The target is a bacterial DUF4411 family protein.

Target sequence: MMLYIFDSGPLIDLFKHYKPEIFPTLWEKFDKLIEEDNLISVKEVYNEISNSTDALGDWSKNNKHLFFQPDIEEYNIILEIFQVKHFQHIIRKQEILEGKPVADPFVIAKAKYLNACVVTTEKYSENGAKVPNICEHFNVKCMNLTHFMKEEKWIF

Starting binder: MRRRRRRDEDDPEYLREQIRRLKKARGRAAKQIADLIDEVDAYAARGGDGEEDEEYFAYMEDYLAFLIFIYRQLEELIEEVRRRLRQ

A model of the two together, with the target as the first chain:
Amino acid sequence: MMLYIFDSGPLIDLFKHYKPEIFPTLWEKFDKLIEEDNLISVKEVYNEISNSTDALGDWSKNNKHLFFQPDIEEYNIILEIFQVKHFQHIIRKQEILEGKPVADPFVIAKAKYLNACVVTTEKYSENGAKVPNICEHFNVKCMNLTHFMKEEKWIF
Amino acid sequence: MRRRRRRDEDDPEYLREQIRRLKKARGRAAKQIADLIDEVDAYAARGGDGEEDEEYFAYMEDYLAFLIFIYRQLEELIEEVRRRLRQ
């Protein structure tokens, strides 16, 4: 049984592209994963999305229990990520440290700690330092939203 | 008669161990902050003042801010556990 850790991107994409009145079965399957404790996220993702005045923001406030605080060991994993020089250098050039979401290290650390799978919209690139690149380095399973849907057999 | 069992997370020895682990993590954060400051100082000793150097310092400032954020989160957690231990 697989546990999924969602970053902000897949949540944003689901709410943007899959209206419940058009895709009720998708949302039933999504809610079932949540009810079965197979899909969670982290408090830092909540902090990124909950202030929106849209359906995603409202949903996040009604589902706050999905967004977990870090365990002590997750802080150690976060610090380990930034000990890798390559990730420091490339991340410094990216929006994450200039006010973009700070959640990515917490998502990866939660997944590493729980032996879970990160679901992200970020793309792997050769010699990159995006979420998939960091996950590969730390042996954390990582997939995009489409791959997640295939893995969970969301066929509509 | 059933005796109510004390949970591990309320046990004073468990709470003291959590504080020890948190302090160790905070020390690692502090070490990384100190190392980053040393790295910035070494870079500045080159005497560069171009646009690339200004971008470097700006991004290092953001990275330092992130490490300080982690450090302060750990401080908050330590104080929270100390409050529980005092109860």

All structures and binding effects here are computed estimates, and only experiments could confirm them.

## Round 1

D62H with L74A is predicted to be very harmful. Both sit in the binder's helix 2. H62 reaches target L97, where aspartate had no steady partner, but A74 no longer packs on target Y75. Helix 1 also loses contacts with target I72 and L79, so the damage may extend beyond the shortened leucine.

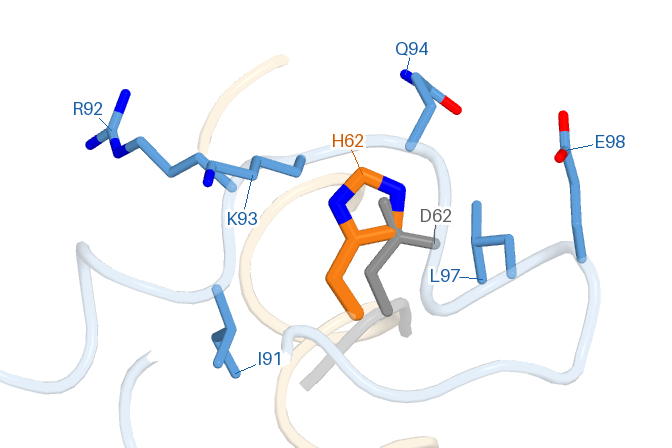
D62H near target I91 and L97, with the old side chain gray, the new one orange and target residues blue. The close-ups each come from a single predicted structure, whose polar contacts are dashed; the description keeps to bonds found in a majority of the models.

## Round 2

R21M and L22F give a much poorer predicted binder than the incumbent, still the starting design. Both helix 1 positions keep packing on target I72, while binder Q18 loses touch with it. Greasy side chains should suit an isoleucine, and the contacts do not explain so large a drop.

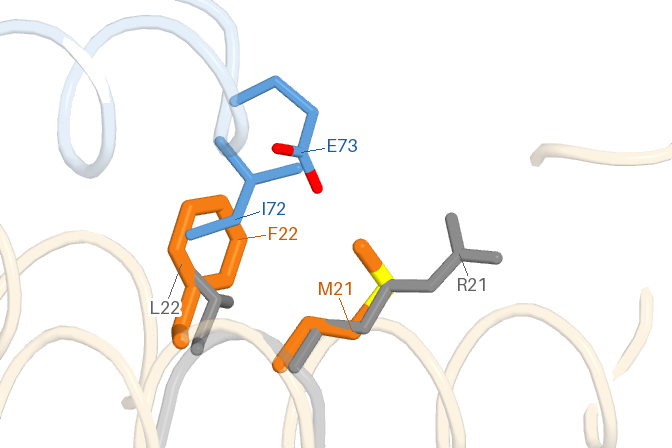
R21M and L22F beside target I72 and E73.

## Round 3

The combination R21N, A29Q, D62L and I70V underperforms badly in silico. In the incumbent, helix 1 residues R21 and A29 rest on target I72 and L79, and I70 in helix 2 lies against target Y75 and F106. The variant cannot be placed reliably on the target, so no single substitution can be blamed.

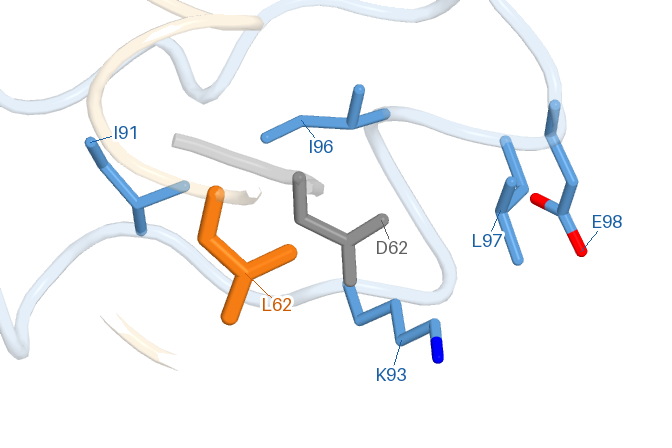
D62L near target I91, I96 and L97.

## Round 4

With R21W, Y59I, D62H and Y63Q, the design is expected to be a far weaker binder. W21, I59 and H62 only graze the target. In helix 2, Y63 had packed on target F82 and Q88 and hydrogen-bonded to Q88 and the F82 backbone. Glutamine keeps only the Q88 packing, so losing a ring with a polar tip plausibly contributes.

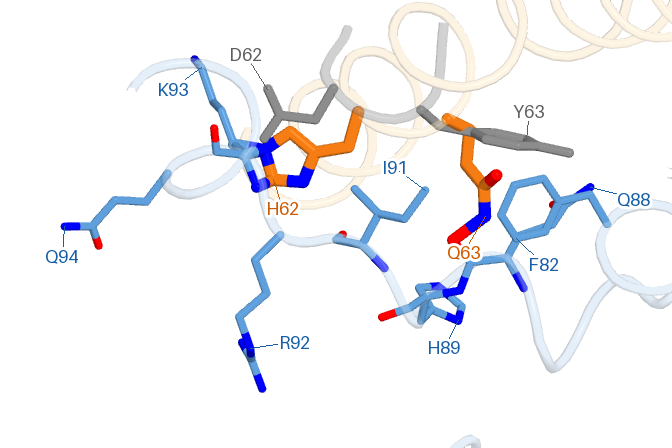
Y63Q and D62H near target F82, Q88 and I91.

## Round 5

I70F plus L77M is predicted to do substantial harm. In helix 2, F70 adds target I78 and L79 to its existing partners Y75 and F106, and M77 stays on Y75. However, binder A29 loses target L79. The bulkier ring may crowd the neighbouring helix away from that leucine.

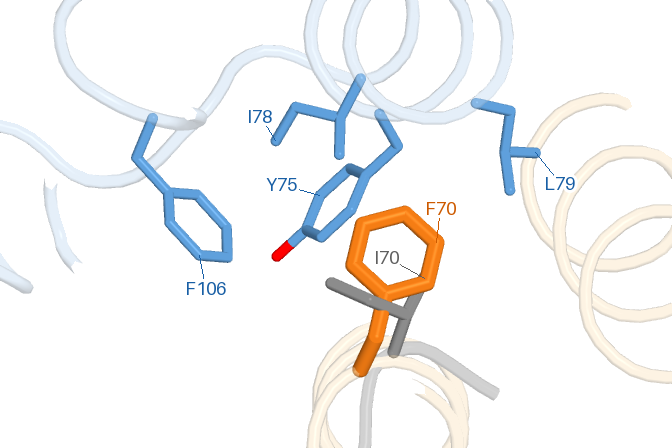
I70F among target Y75, I78, L79 and F106.

## Round 6

L22H and R28K make a poorer predicted binder. In helix 1, H22 still packs on target I72, though binder Q18 no longer does. Lysine preserves the charge of R28 but loses its hydrogen bond to target N76, perhaps because it lacks arginine's reach and broad donor group.

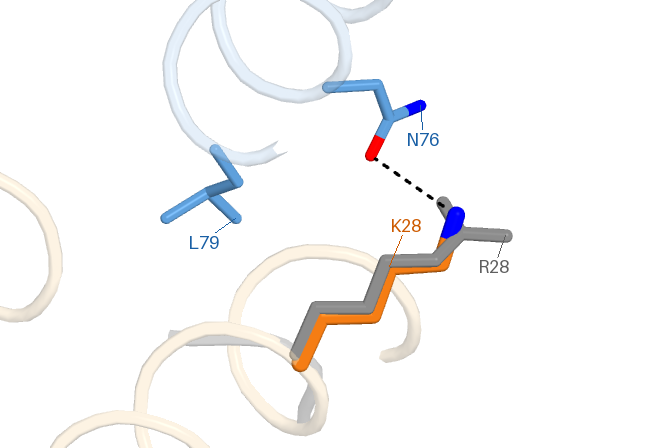
R28K beside target N76 and L79.

## Round 7

A variant carrying R28Y, Q32F, Y59S and Q73M underperforms in silico. In helix 1, Y28 and F32 keep contact but give up hydrogen bonds to target N76 and the L79 backbone. In helix 2, S59 loses target R92, M73 adds F106, and binder Y63 loses its bond to target Q88. The added nonpolar packing apparently fails to offset these losses.

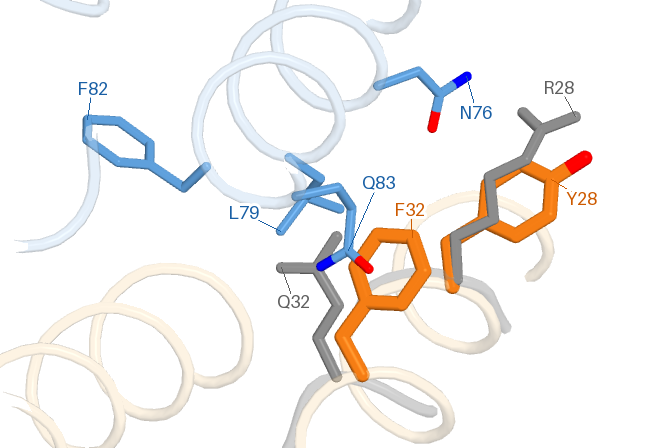
Q32F and R28Y near target N76, L79 and Q83.

## Round 8

Together, Q18H, R28Q, L67F and L77I are expected to weaken binding greatly. H18 in helix 1 and I77 in helix 2 retain target I72 and Y75, respectively, and F67 packs on target L79 and F82. Q28 merely brushes target N76. Every replacement for R28 has lost that hydrogen bond, which suggests it matters, although none is tested alone.

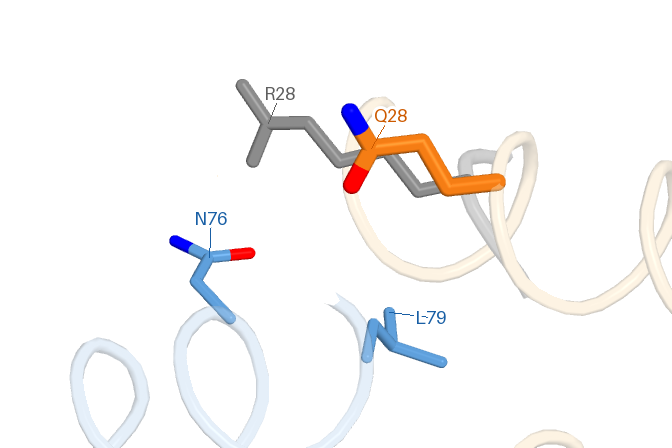
R28Q beside target N76 and L79.

## Round 9

A29G with Y56F is predicted to be harmless but no improvement, and the incumbent stays. Removing the methyl group in helix 1 loosens contact with target L79, while position 56 in helix 2 has no steady partner either way. A new hydrogen bond from binder Q73 to target Y75 may compensate.

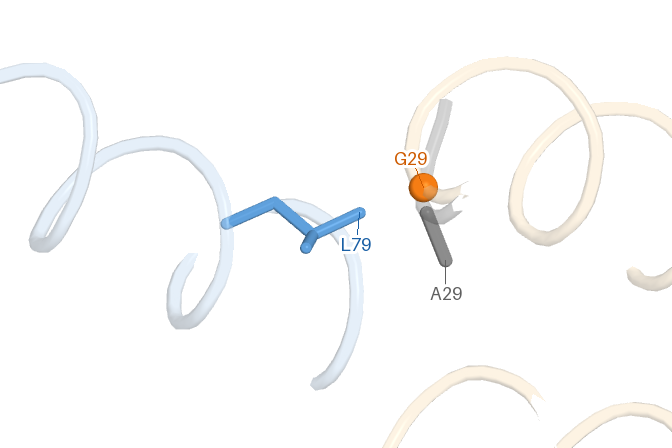
A29G beside target L79.

## Round 10

Y59F, M60N, L74K and L77E yield a far poorer predicted binder. No dependable binding arrangement emerges for this helix 2 variant. Y59 had rested on target R92, with M60 grazing it, and both leucines had covered target Y75. Putting charges against that aromatic ring is a plausible cause, but an untested one.

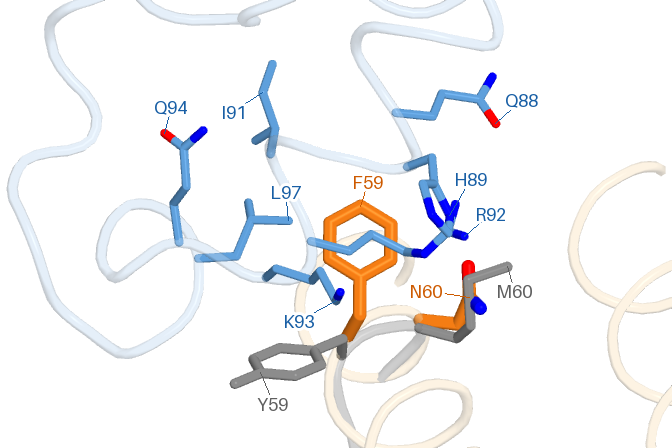
Y59F and M60N near target H89 and R92, with the variant laid onto the earlier design's pose.

## Round 11

The set R2L, Q18R, R21L and Y59H outperforms the incumbent in silico and replaces it. In the N-terminal loop, R2 had no steady contact, whereas L2 packs on target L3, I40, F68 and L114. Binder R3 now packs on target F68, forms a salt bridge with D37 and hydrogen-bonds to the H65 backbone.

In helix 1, R18 and L21 stay on target I72. In helix 2, position 59 moves from target R92 to Q88, and F69 loses target F106. Anchoring the loop on a hydrophobic patch is a likely source of the gain, though the four substitutions are not separated.

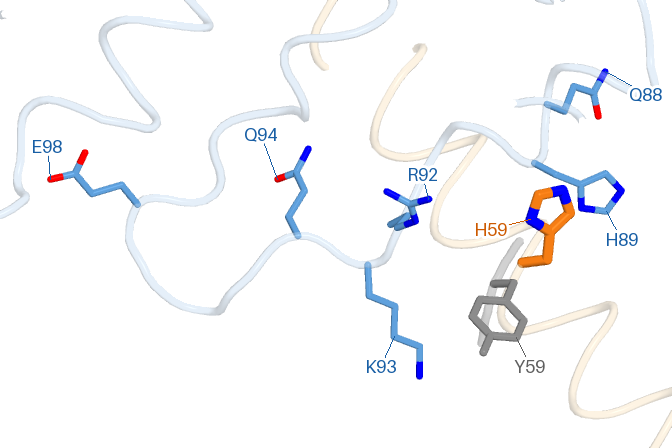
Y59H near target Q88, H89 and R92.

## Round 12

H59S and L74Y are predicted to be strongly harmful to the new incumbent. In helix 2, S59 loses target Q88, while Y74 keeps target Y75, adds L79 and hydrogen-bonds to N76. Elsewhere, binder R3 lets go of target H65 and F68, and binder L21 leaves target I72. The local gains may come at the cost of the overall fit.

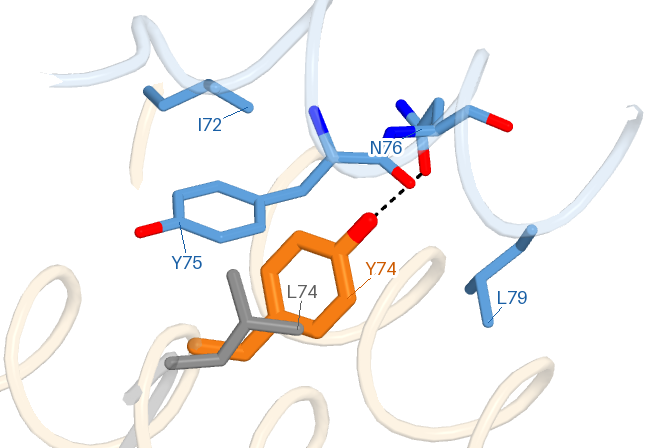
L74Y among target Y75, N76 and L79.

## Round 13

With F66Y and F69Y, the design is expected to be a stronger binder, and it becomes the incumbent. Each substitution adds a hydroxyl to a helix 2 ring. Y66 keeps target F82, I91, P101, P105 and F106, exchanges I78 for V102, and hydrogen-bonds to the V102 backbone. Y69 keeps target P101, adds F106 and hydrogen-bonds to E44.

Binder Q73 also gains a bond to target K43, while binder Y63 gains packing on target I91 but loses its bond to the F82 backbone. Tyrosine probably suits this site because it preserves aromatic packing while reaching nearby polar groups.

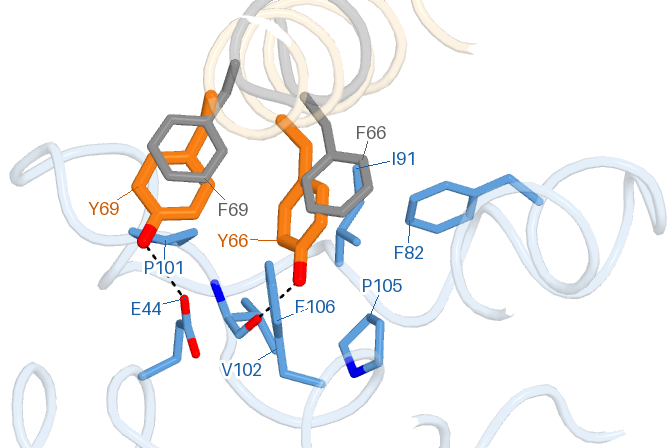
F66Y and F69Y among target E44, F82, P101, V102 and F106.

## Round 14

D62E combined with Y69W underperforms the incumbent in silico. In helix 2, E62 settles onto target I96, which aspartate only skimmed. W69 retains target P101 but loses E44 and F106, and binder Q73 loses its bond to target K43. Tryptophan's larger ring seems unable to reproduce the polar contacts that tyrosine supports.

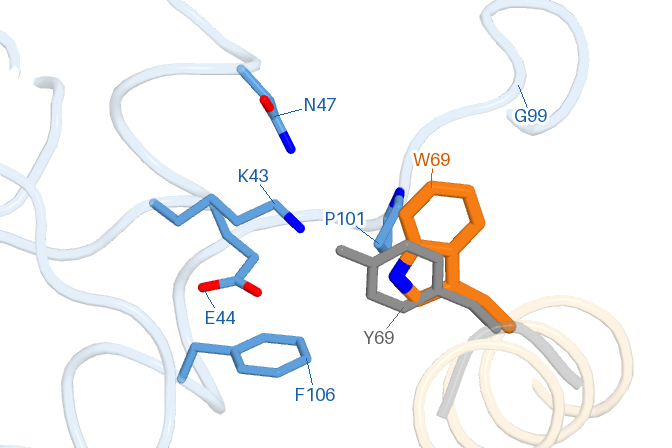
Y69W near target K43, E44, P101 and F106.

## Round 15

M1S and Q32M leave predicted binding essentially unchanged and are not carried forward. At the N-terminus, S1 just brushes target D37. In helix 1, M32 gives up glutamine's hydrogen bond to the target L79 backbone but extends its packing to F82 and Q83, apparently an even trade.

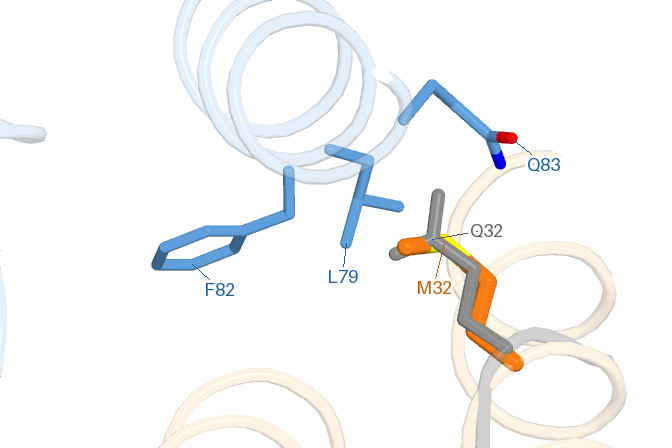
Q32M beside target L79, F82 and Q83.

## Round 16

L2A with L67E gives a poorer predicted binder. In the loop, A2 loses leucine's packing on target D37, I40 and F68, and binder R3 slips off F68. Helix 2 gains some contacts and loses others, with position 67 still only grazing target L79 and F82. The result supports a role for the loop anchor, although a charge near those nonpolar residues could also hurt.

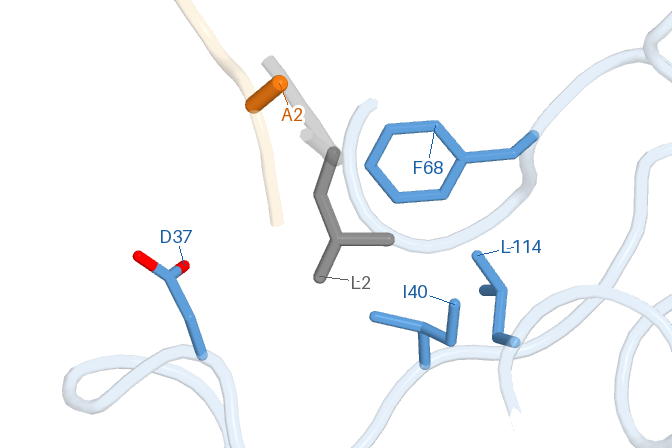
L2A near target D37, I40, F68 and L114.

## What the target wants

The best predicted binder is the round 13 design, which carries R2L, Q18R, R21L, Y59H, F66Y and F69Y.

Final binder: MLRRRRRDEDDPEYLRERIRLLKKARGRAAKQIADLIDEVDAYAARGGDGEEDEEYFAHMEDYLAYLIYIYRQLEELIEEVRRRLRQ

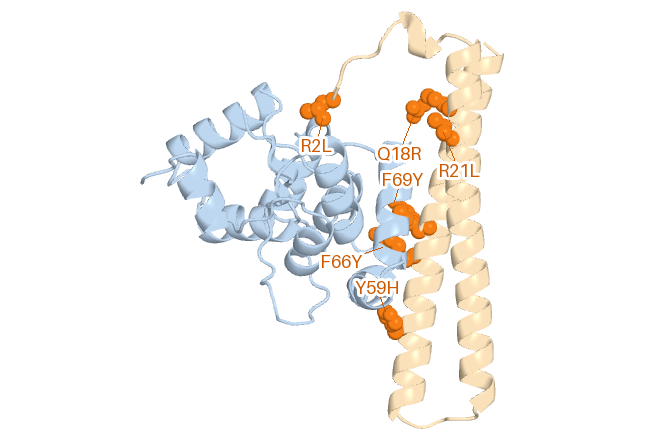
The final complex, with the target pale blue, the binder pale orange and side chains that differ from the start as orange spheres.

The predictions favor tyrosines at binder positions 63, 66 and 69. Their rings cover target F82, I91, P101 and F106, with hydrogen bonds to target Q88, the V102 backbone and E44. They also favor a leucine at position 2 against target I40 and F68, next to R3 pairing with target D37.

Around these, the preferred design keeps aliphatic I70, L74 and L77 on target Y75, and L21 and L22 on target I72. Binder R28, Q73 and E39 supply polar partners for target N76, K43 and K85, respectively. Positions 29 and 32 appear to tolerate glycine and methionine.

The predictions argue against shortening L2, replacing R28 or Y63, enlarging positions 69, 70 or 74, and placing alanine or charges against target Y75. Each warning comes from combined substitutions, so individual blame remains an inference. Extra local contacts offer little assurance when interactions elsewhere are lost.